Fitting a nanobody to a Clytia universal stress protein

Covering oily side chains is usually favorable, but taking water away from a charge or a backbone amide is costly unless a new partner replaces it. The site studied here poses both problems, with phenylalanines, glutamates and lysines spread across neighboring helices and strands. It belongs to universal stress protein MSMEG_3950/MSMEI_3859-like isoform X1 from Clytia hemisphaerica. All structures and binding effects here come from computation, with none measured.

The target sequence: MVATEKLNLFCVDGSDICAKAFEWYCSNLHRDGDTIGLVHVYQTPVVPVPLGAGDNMIYDAGLYDQLLQDAFKTSQHILAKYKSKCTDLNIKHEEFFQHMNDSVGHTICSIAHEKDAKNIIMGQRGLGVVRRTLLGSTSDYVVHHSHLPTIIIPHKE

The starting nanobody: QVQLQESGGGLVQAGGSLRLSCAASGSDFSRISFDWDRQAPGKQRELVATINSKGSTTYADSVKGRFTISRDNAKNTVYLQMNSLKPEDTAVYYCNALKLESPGLYQRYWGQGTQVTVSS

Backbone model:
Amino acid sequence: MVATEKLNLFCVDGSDICAKAFEWYCSNLHRDGDTIGLVHVYQTPVVPVPLGAGDNMIYDAGLYDQLLQDAFKTSQHILAKYKSKCTDLNIKHEEFFQHMNDSVGHTICSIAHEKDAKNIIMGQRGLGVVRRTLLGSTSDYVVHHSHLPTIIIPHKE
Amino acid sequence: QVQLQESGGGLVQAGGSLRLSCAASGSDFSRISFDWDRQAPGKQRELVATINSKGSTTYADSVKGRFTISRDNAKNTVYLQMNSLKPEDTAVYYCNALKLESPGLYQRYWGQGTQVTVSS
């Protein structure tokens, strides 16, 4: 078993930077026979903090569920664009949607472990642009904690 | 892994009816949400109907009142009953499944599609 097909996670966040990174990855690094695992980590726009009582939550559970479902639908729309590109390029792909657990970076690492991904690919920065020369918080976390080969595709203006 | 097989497509006259079936295997059917999507030639794929694991449904405006999505957990099958068909309903119809793999993690699986053609 000399050459096995690999699952490579591509972390999607809906930004133009991410879209450019994806195009670059597909054109330059993707190997025929490998599978792209398209991953989007979603969270509600406003997250109530539970009291931690463990029973009888006081906030409106119906509203929270609606917000969570809306975030999930948005996540699916974001990934659908990447699926369409994979289909057009005849690239094998899978779609993963994860509600954030702890942080986006931690969640990406957990998915990579669970699905036995071989590599993680992401853009240098995401939606929260802090500085032009620094890694975003998510990519920084993944580089330090995934214990997998991580490919950071820089944004060039 | 979830495997999906669509059937029931074909040629039908406008005003007619068809029932599409999507047989699912390879996973616990009761934990899976299903969609029917369609794609007409030269058009983007569009969502037609959804049914979640609890049986709650939604529909695209273009099919409301004409199409009904349902599930039969005993047969591991999802259905799309299509009534009052119009030529604009002509498309390849795709079943897809959204499976909860672990807490908070969903993976989407697609069938190969079945052709529906509505003649005037």

Numbering runs sequentially along each chain, without an antibody scheme. Mutations are always in the nanobody, whose binding loops are CDR1, CDR2 and CDR3. Each mutant is built from and compared with the parent sequence, the best design up to that point.

What happens in CDR3 with isoleucine in place of Leu98 and alanine in place of Gly104?

Result: Predicted binding is greatly reduced, and the mutant cannot be placed reliably. In the parent sequence, Leu98 rests against the target's Phe72 and Phe97, while the Gly104 backbone hydrogen-bonds to the target's Gln98 and His99. Either earlier branching at 98 or lost flexibility at 104 could disturb that fit.

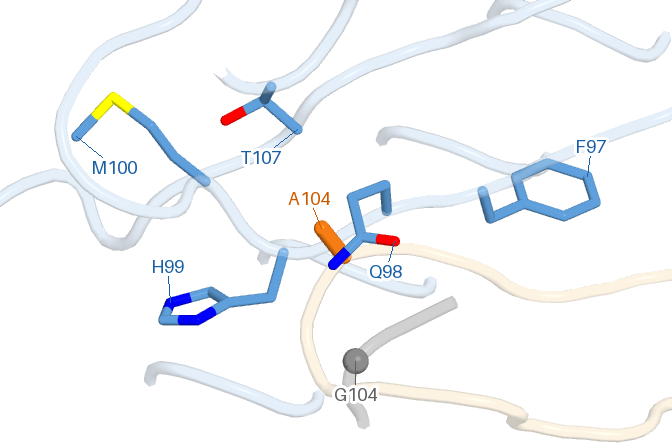
Alanine in place of Gly104, laid onto the parent's pose near target Gln98 and His99, with the old residue gray, the new orange and the target blue. These views use one predicted model apiece and draw its polar contacts as dashes; the discussion ignores those that don't recur across predictions.

How does CDR3 take tyrosine in place of Pro103 and isoleucine in place of Leu105?

Result: The mutant scores far below the parent sequence, with no dependable placement. Both original residues hydrogen-bond through their backbones to the target's Gln98, and Leu105 also touches its Phe96 and Ile111. Losing proline's rigidity or reshaping the leucine may unsettle the loop.

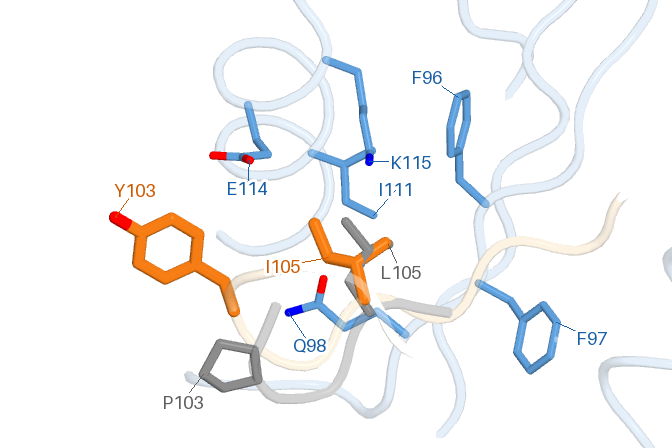
Tyrosine at 103 and isoleucine at 105, with target Phe96, Gln98 and Ile111.

What about aspartate in place of Leu98 and arginine in place of Tyr106?

Result: Predicted binding is much weaker, and the mutant's position is uncertain. Both original CDR3 residues cover the target's Phe72 and Phe97, and Tyr106 pairs backbones with the latter. Two charges are probably poor substitutes on such an oily patch.

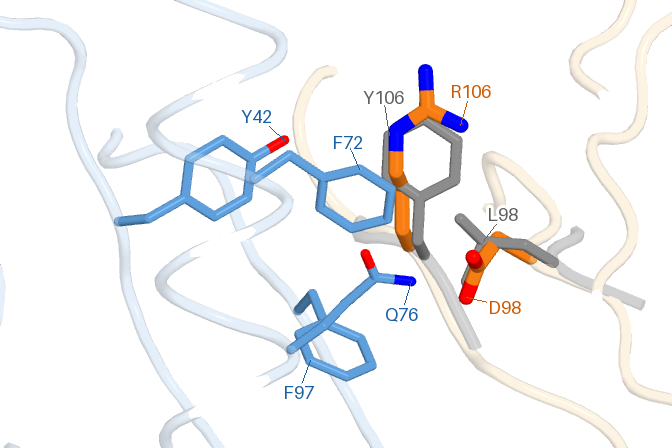
Aspartate at 98 and arginine at 106, with target Phe72 and Phe97.

How does the loop fare with isoleucine in place of Tyr106 and asparagine in place of Gln107?

Result: The pair is predicted to diminish binding sharply, leaving no trustworthy complex. Isoleucine lacks tyrosine's broad ring, and asparagine may be too short to reach the target's Phe96 and Lys115 as Gln107 does.

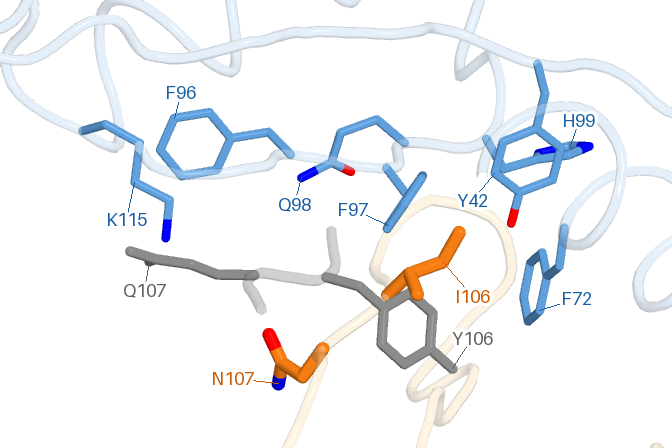
Isoleucine at 106 and asparagine at 107, with target Phe96, Phe97 and Lys115.

What follows from valine in place of Leu98 and arginine in place of Gln107?

Result: Predicted binding is essentially unchanged, and the parent sequence stays. Valine keeps the target's Phe97 but loses Phe72. Arginine forms a salt bridge with the target's Glu94, yet sits near the like charge of its Lys115. Another salt bridge appears at nanobody Arg108, while backbone hydrogen bonds from Gly104 and Leu105 disappear, so gains and losses may cancel.

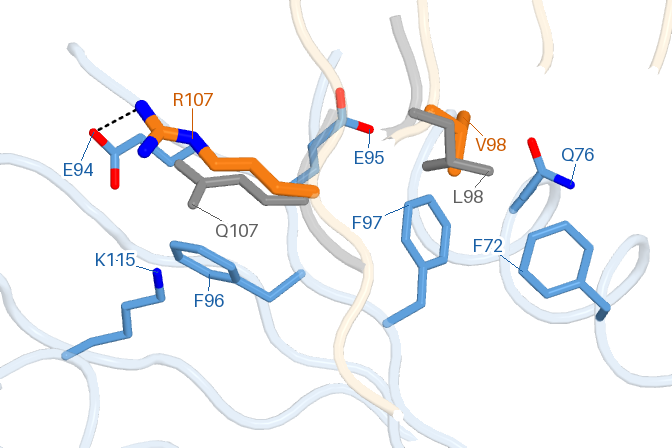
Valine at 98 and arginine at 107, with target Phe72, Glu94, Phe97 and Lys115.

What if arginine in place of Gln107 comes with aspartate in place of Glu101?

Result: Predicted binding is heavily reduced, with no reliable arrangement. In the parent sequence, Glu101 of CDR3 forms a salt bridge with the target's Lys115. Aspartate keeps the charge but shortens the reach, which might matter more with arginine near that lysine.

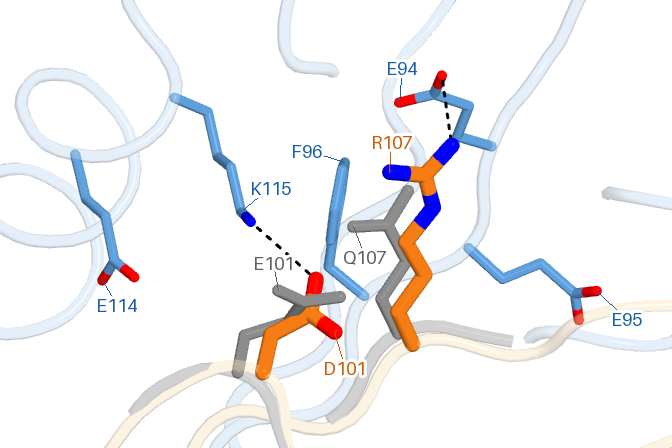
Aspartate at 101 and arginine at 107, with target Glu94 and Lys115.

How do alanine in place of Gln107 and leucine in place of Arg108 compare?

Result: Predicted binding is improved, and this becomes the parent sequence. Alanine gives up the hydrogen bond to the target's Lys115 but still touches its Phe96. Leucine keeps the backbone pairing with target Glu95 and trades a hydrogen bond to Gln76 for close contact with Gln76 and Leu79. A compact nonpolar side chain plausibly suits this meeting of helix and strand, though the two mutations share the credit.

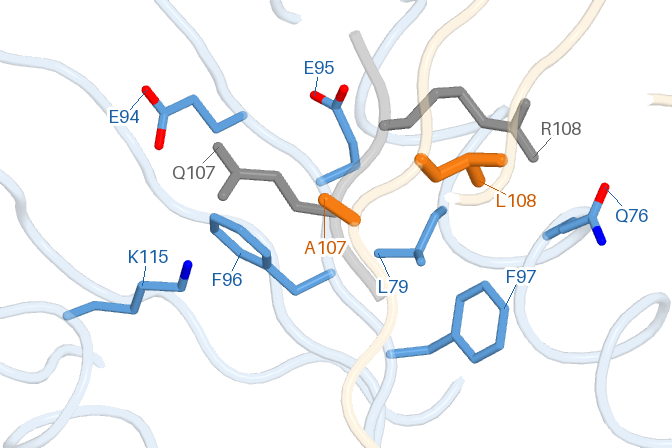
Alanine at 107 and leucine at 108, with target Gln76, Leu79, Glu95 and Phe96.

Over in CDR2, what comes of valine in place of Thr50 and serine in place of Thr58?

Result: The mutant scores above the parent sequence and replaces it. Both threonines only graze the target's Gln69. Valine, with a methyl where threonine has a hydroxyl, settles against it, while serine makes no lasting contact. Nanobody Asp35 and Asn52 gain hydrogen bonds to target Gln69 and Asp65, respectively, suggesting a closer fit along this helix.

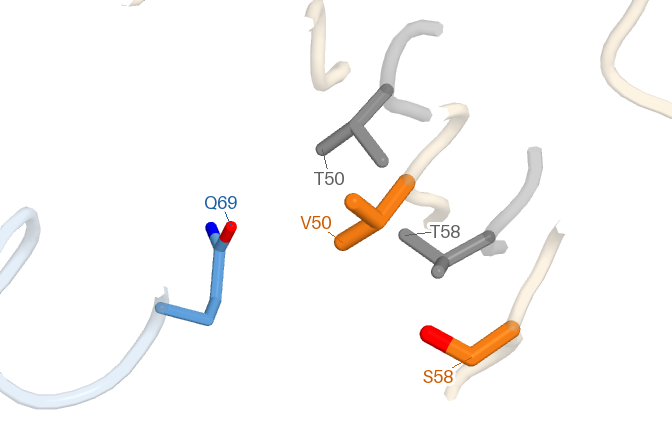
Valine at 50 and serine at 58, with target Gln69.

What is the effect of asparagine in place of Ser53 and arginine in place of Ala107?

Result: Predicted binding is weaker. Position 53, in CDR2, stays clear of the target either way. Arginine keeps the contact with target Phe96 and adds a salt bridge to Glu94, while nanobody Leu108 loses the target's Ser75. These contacts do not readily explain the decline.

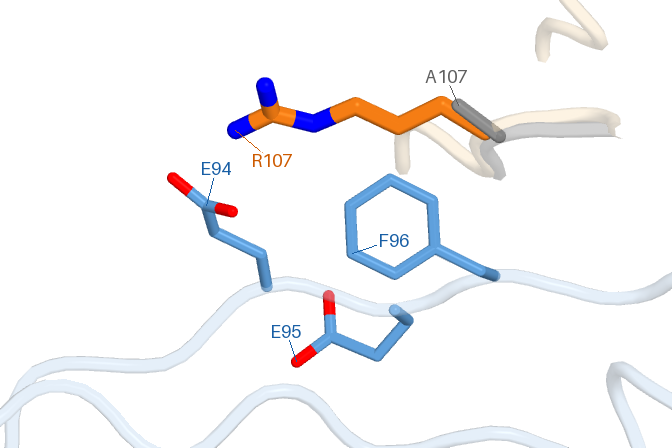
Arginine at 107, with target Glu94 and Phe96.

What happens with tyrosine in place of Ile32, in CDR1, and arginine in place of Ser102, in CDR3?

Result: The mutant scores far below the parent sequence. Neither residue at 32 holds the target. Serine only brushes the target's Glu114, whereas arginine forms a salt bridge with it and hydrogen-bonds to Gln98. But the nanobody shifts, Asp35 loses target Gln69 and Lys73, and Val50 loses Gln69 too. The new bonds may cost more than they return.

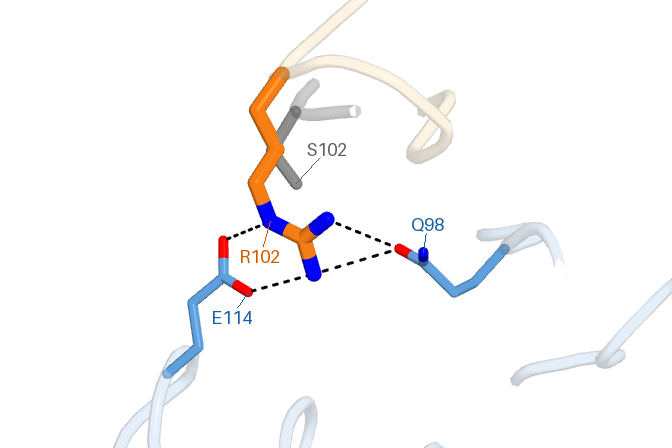
Arginine at 102, with target Gln98 and Glu114.

And valine in place of Leu98 with arginine in place of Ser102?

Result: Predicted binding is reduced. Leucine now spans the target's Leu68, Phe72 and Phe97, of which valine reaches only Phe97. Arginine makes the same new bonds, the nanobody moves again, and both Asp35 and framework Asp37 lose their salt bridges to the target's Lys73.

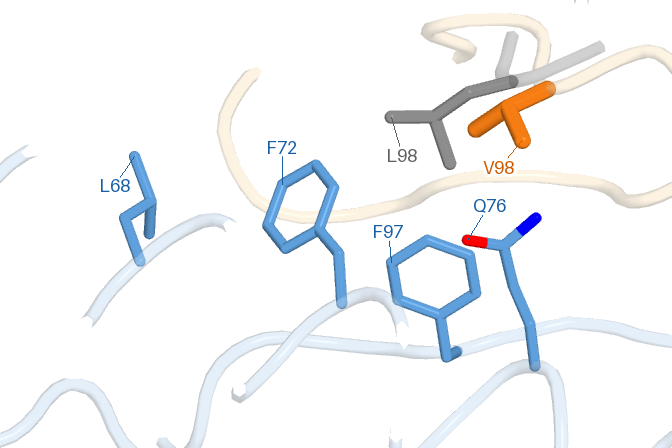
Valine at 98, with target Leu68, Phe72 and Phe97.

What about arginine in place of both Ser102 and Ala107?

Result: This combination is predicted to diminish binding. The arginines pair with the target's Glu114 and Glu94, respectively, but nanobody Asp35 and Val50 lose their hold on the helix. All three mutants with Arg102 shift and break Asp35's bonds, suggesting that this arginine draws the nanobody out of position.

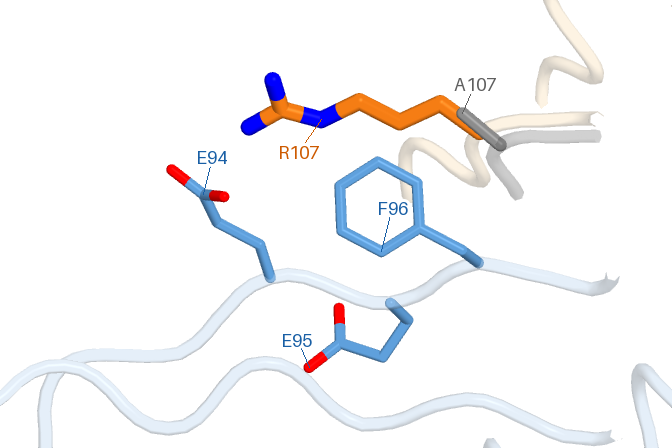
Arginine at 107, beside target Glu94, Glu95 and Phe96.

How does leucine in place of Glu101 combine with arginine in place of Ala107?

Result: Predicted binding is far weaker, and no convincing complex emerges. Leucine cannot keep Glu101's salt bridge to the target's Lys115. Other mutants with Arg107 still dock, so losing the glutamate is the likelier cause.

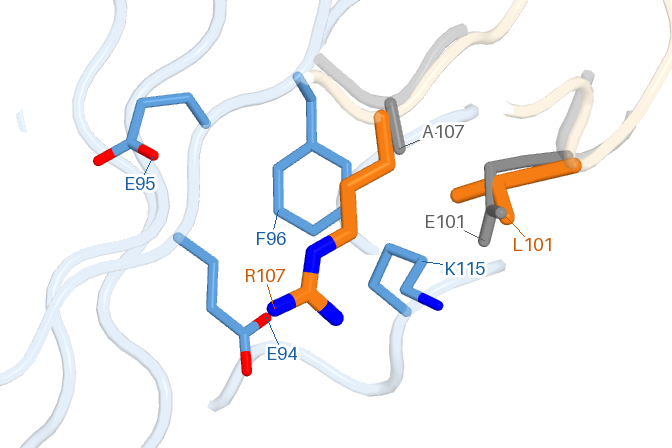
Leucine at 101 and arginine at 107, with target Glu94 and Lys115.

What does threonine in place of Asn52 do alongside arginine in place of Ala107?

Result: Predicted binding is greatly reduced. Arginine again reaches the target's Glu94, but threonine loses the CDR2 hydrogen bond to its Asp65. Nanobody Asp35 and Asp37 also release target Lys73, so Asn52 may help secure that whole side.

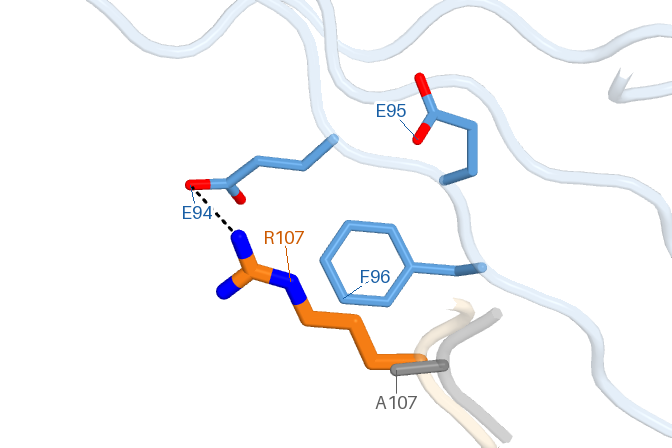
Arginine at 107, near target Glu94 and Phe96.

What comes of threonine in place of Ser102 and glycine in place of Ala107?

Result: The mutant scores far lower and cannot be positioned with confidence. Glycine removes the methyl that touches the target's Phe96 and may loosen the backbone. Threonine adds a branch where serine skims target Glu114, and either change could be responsible.

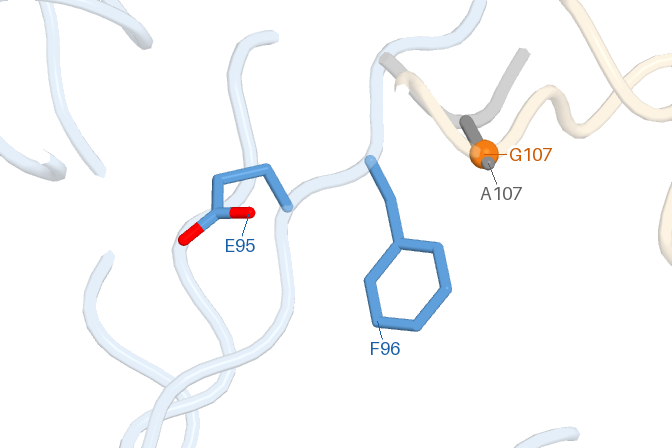
Glycine at 107, with target Glu95 and Phe96.

How do isoleucine in place of Val50 and phenylalanine in place of Leu105 fare?

Result: Predicted binding is much weaker, with no credible placement. Val50 meets the target's Gln69, and Leu105 lies against its Gln98 and Ile111. Both replacements are larger, so crowding is a reasonable guess.

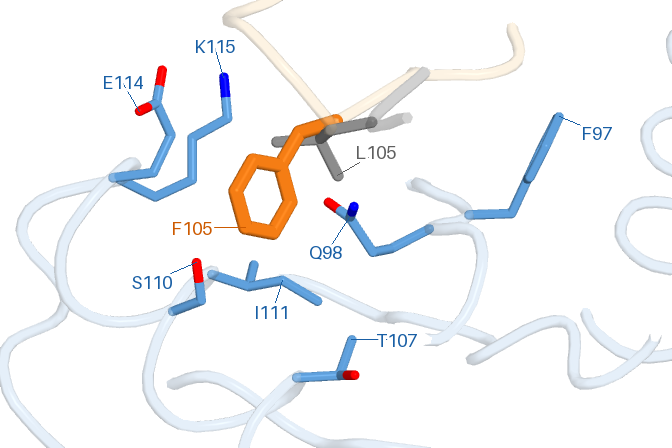
Phenylalanine at 105, laid onto the parent's pose near target Gln98 and Ile111.

What follows from glycine in place of Lys54 and valine in place of Leu98?

Result: Predicted binding is reduced. Position 54, in CDR2, has no stable contact before or after. Valine keeps only the target's Phe72, while nanobody Asp35 and Leu108 also lose contacts. Valine covers less than leucine in every mutant carrying it, though its own cost is never isolated.

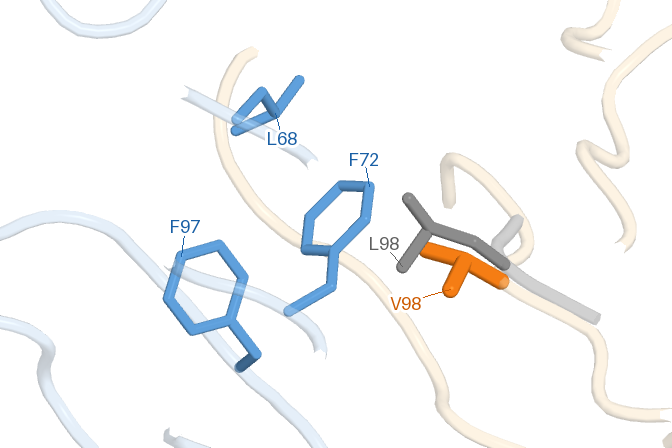
Valine at 98, beside target Leu68, Phe72 and Phe97.

What happens with leucine in place of Asp35 and arginine in place of Leu108?

Result: The pair is predicted to diminish binding greatly, and the docking is unreliable. Leucine cannot reproduce the bonds from Asp35, in CDR1, to the target's Gln69 and Lys73. Arginine puts a charge where Leu108 nestles against target Phe72, Phe96 and Phe97. The starting design accommodates Arg108, which hints that losing Asp35 matters.

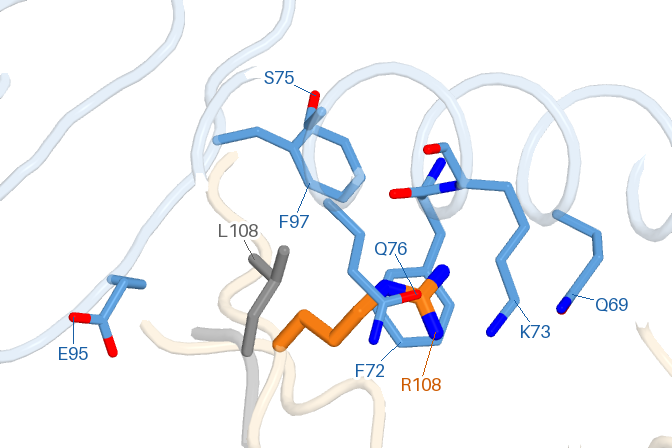
Arginine at 108, laid onto the parent's pose near target Phe72, Gln76 and Glu95.

The best design overall carries Val50, Ser58, Ala107 and Leu108. Its predicted binding is much stronger than the starting nanobody's, with moderate confidence in the modelled interface.

Its sequence: QVQLQESGGGLVQAGGSLRLSCAASGSDFSRISFDWDRQAPGKQRELVAVINSKGSTSYADSVKGRFTISRDNAKNTVYLQMNSLKPEDTAVYYCNALKLESPGLYALYWGQGTQVTVSS

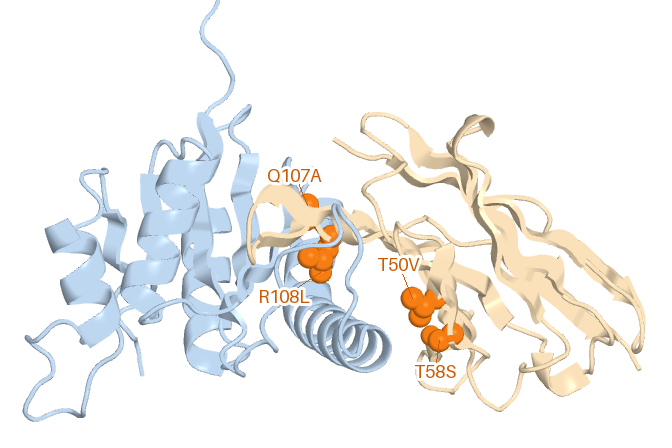
The final complex, with the target pale blue, the nanobody pale orange and the mutated side chains as orange spheres.

For this target, the predictions favor a nonpolar center: nanobody Leu98, Tyr106 and Leu108 over the target's Phe72 and Phe97, a small alanine at 107 against its Phe96, and Leu105 beside its Ile111. The backbones at 106 and 108 pair with the target's strand. Around that center, they favor acidic side chains at nanobody positions 35 and 37 for target Lys73, glutamate at 101 for Lys115, asparagine at 52 for Asp65, and valine at 50 against Gln69.

They argue against putting charge over the phenylalanines, reshaping the CDR3 leucines, or disturbing Pro103 and Gly104, although every mutation was tested with a partner. Arginines at 102 and 107 can reach the target's glutamates, yet no mutant carrying either improves predicted binding. Preserving the nonpolar fit and the bonds to the helix appears to matter more than adding a salt bridge.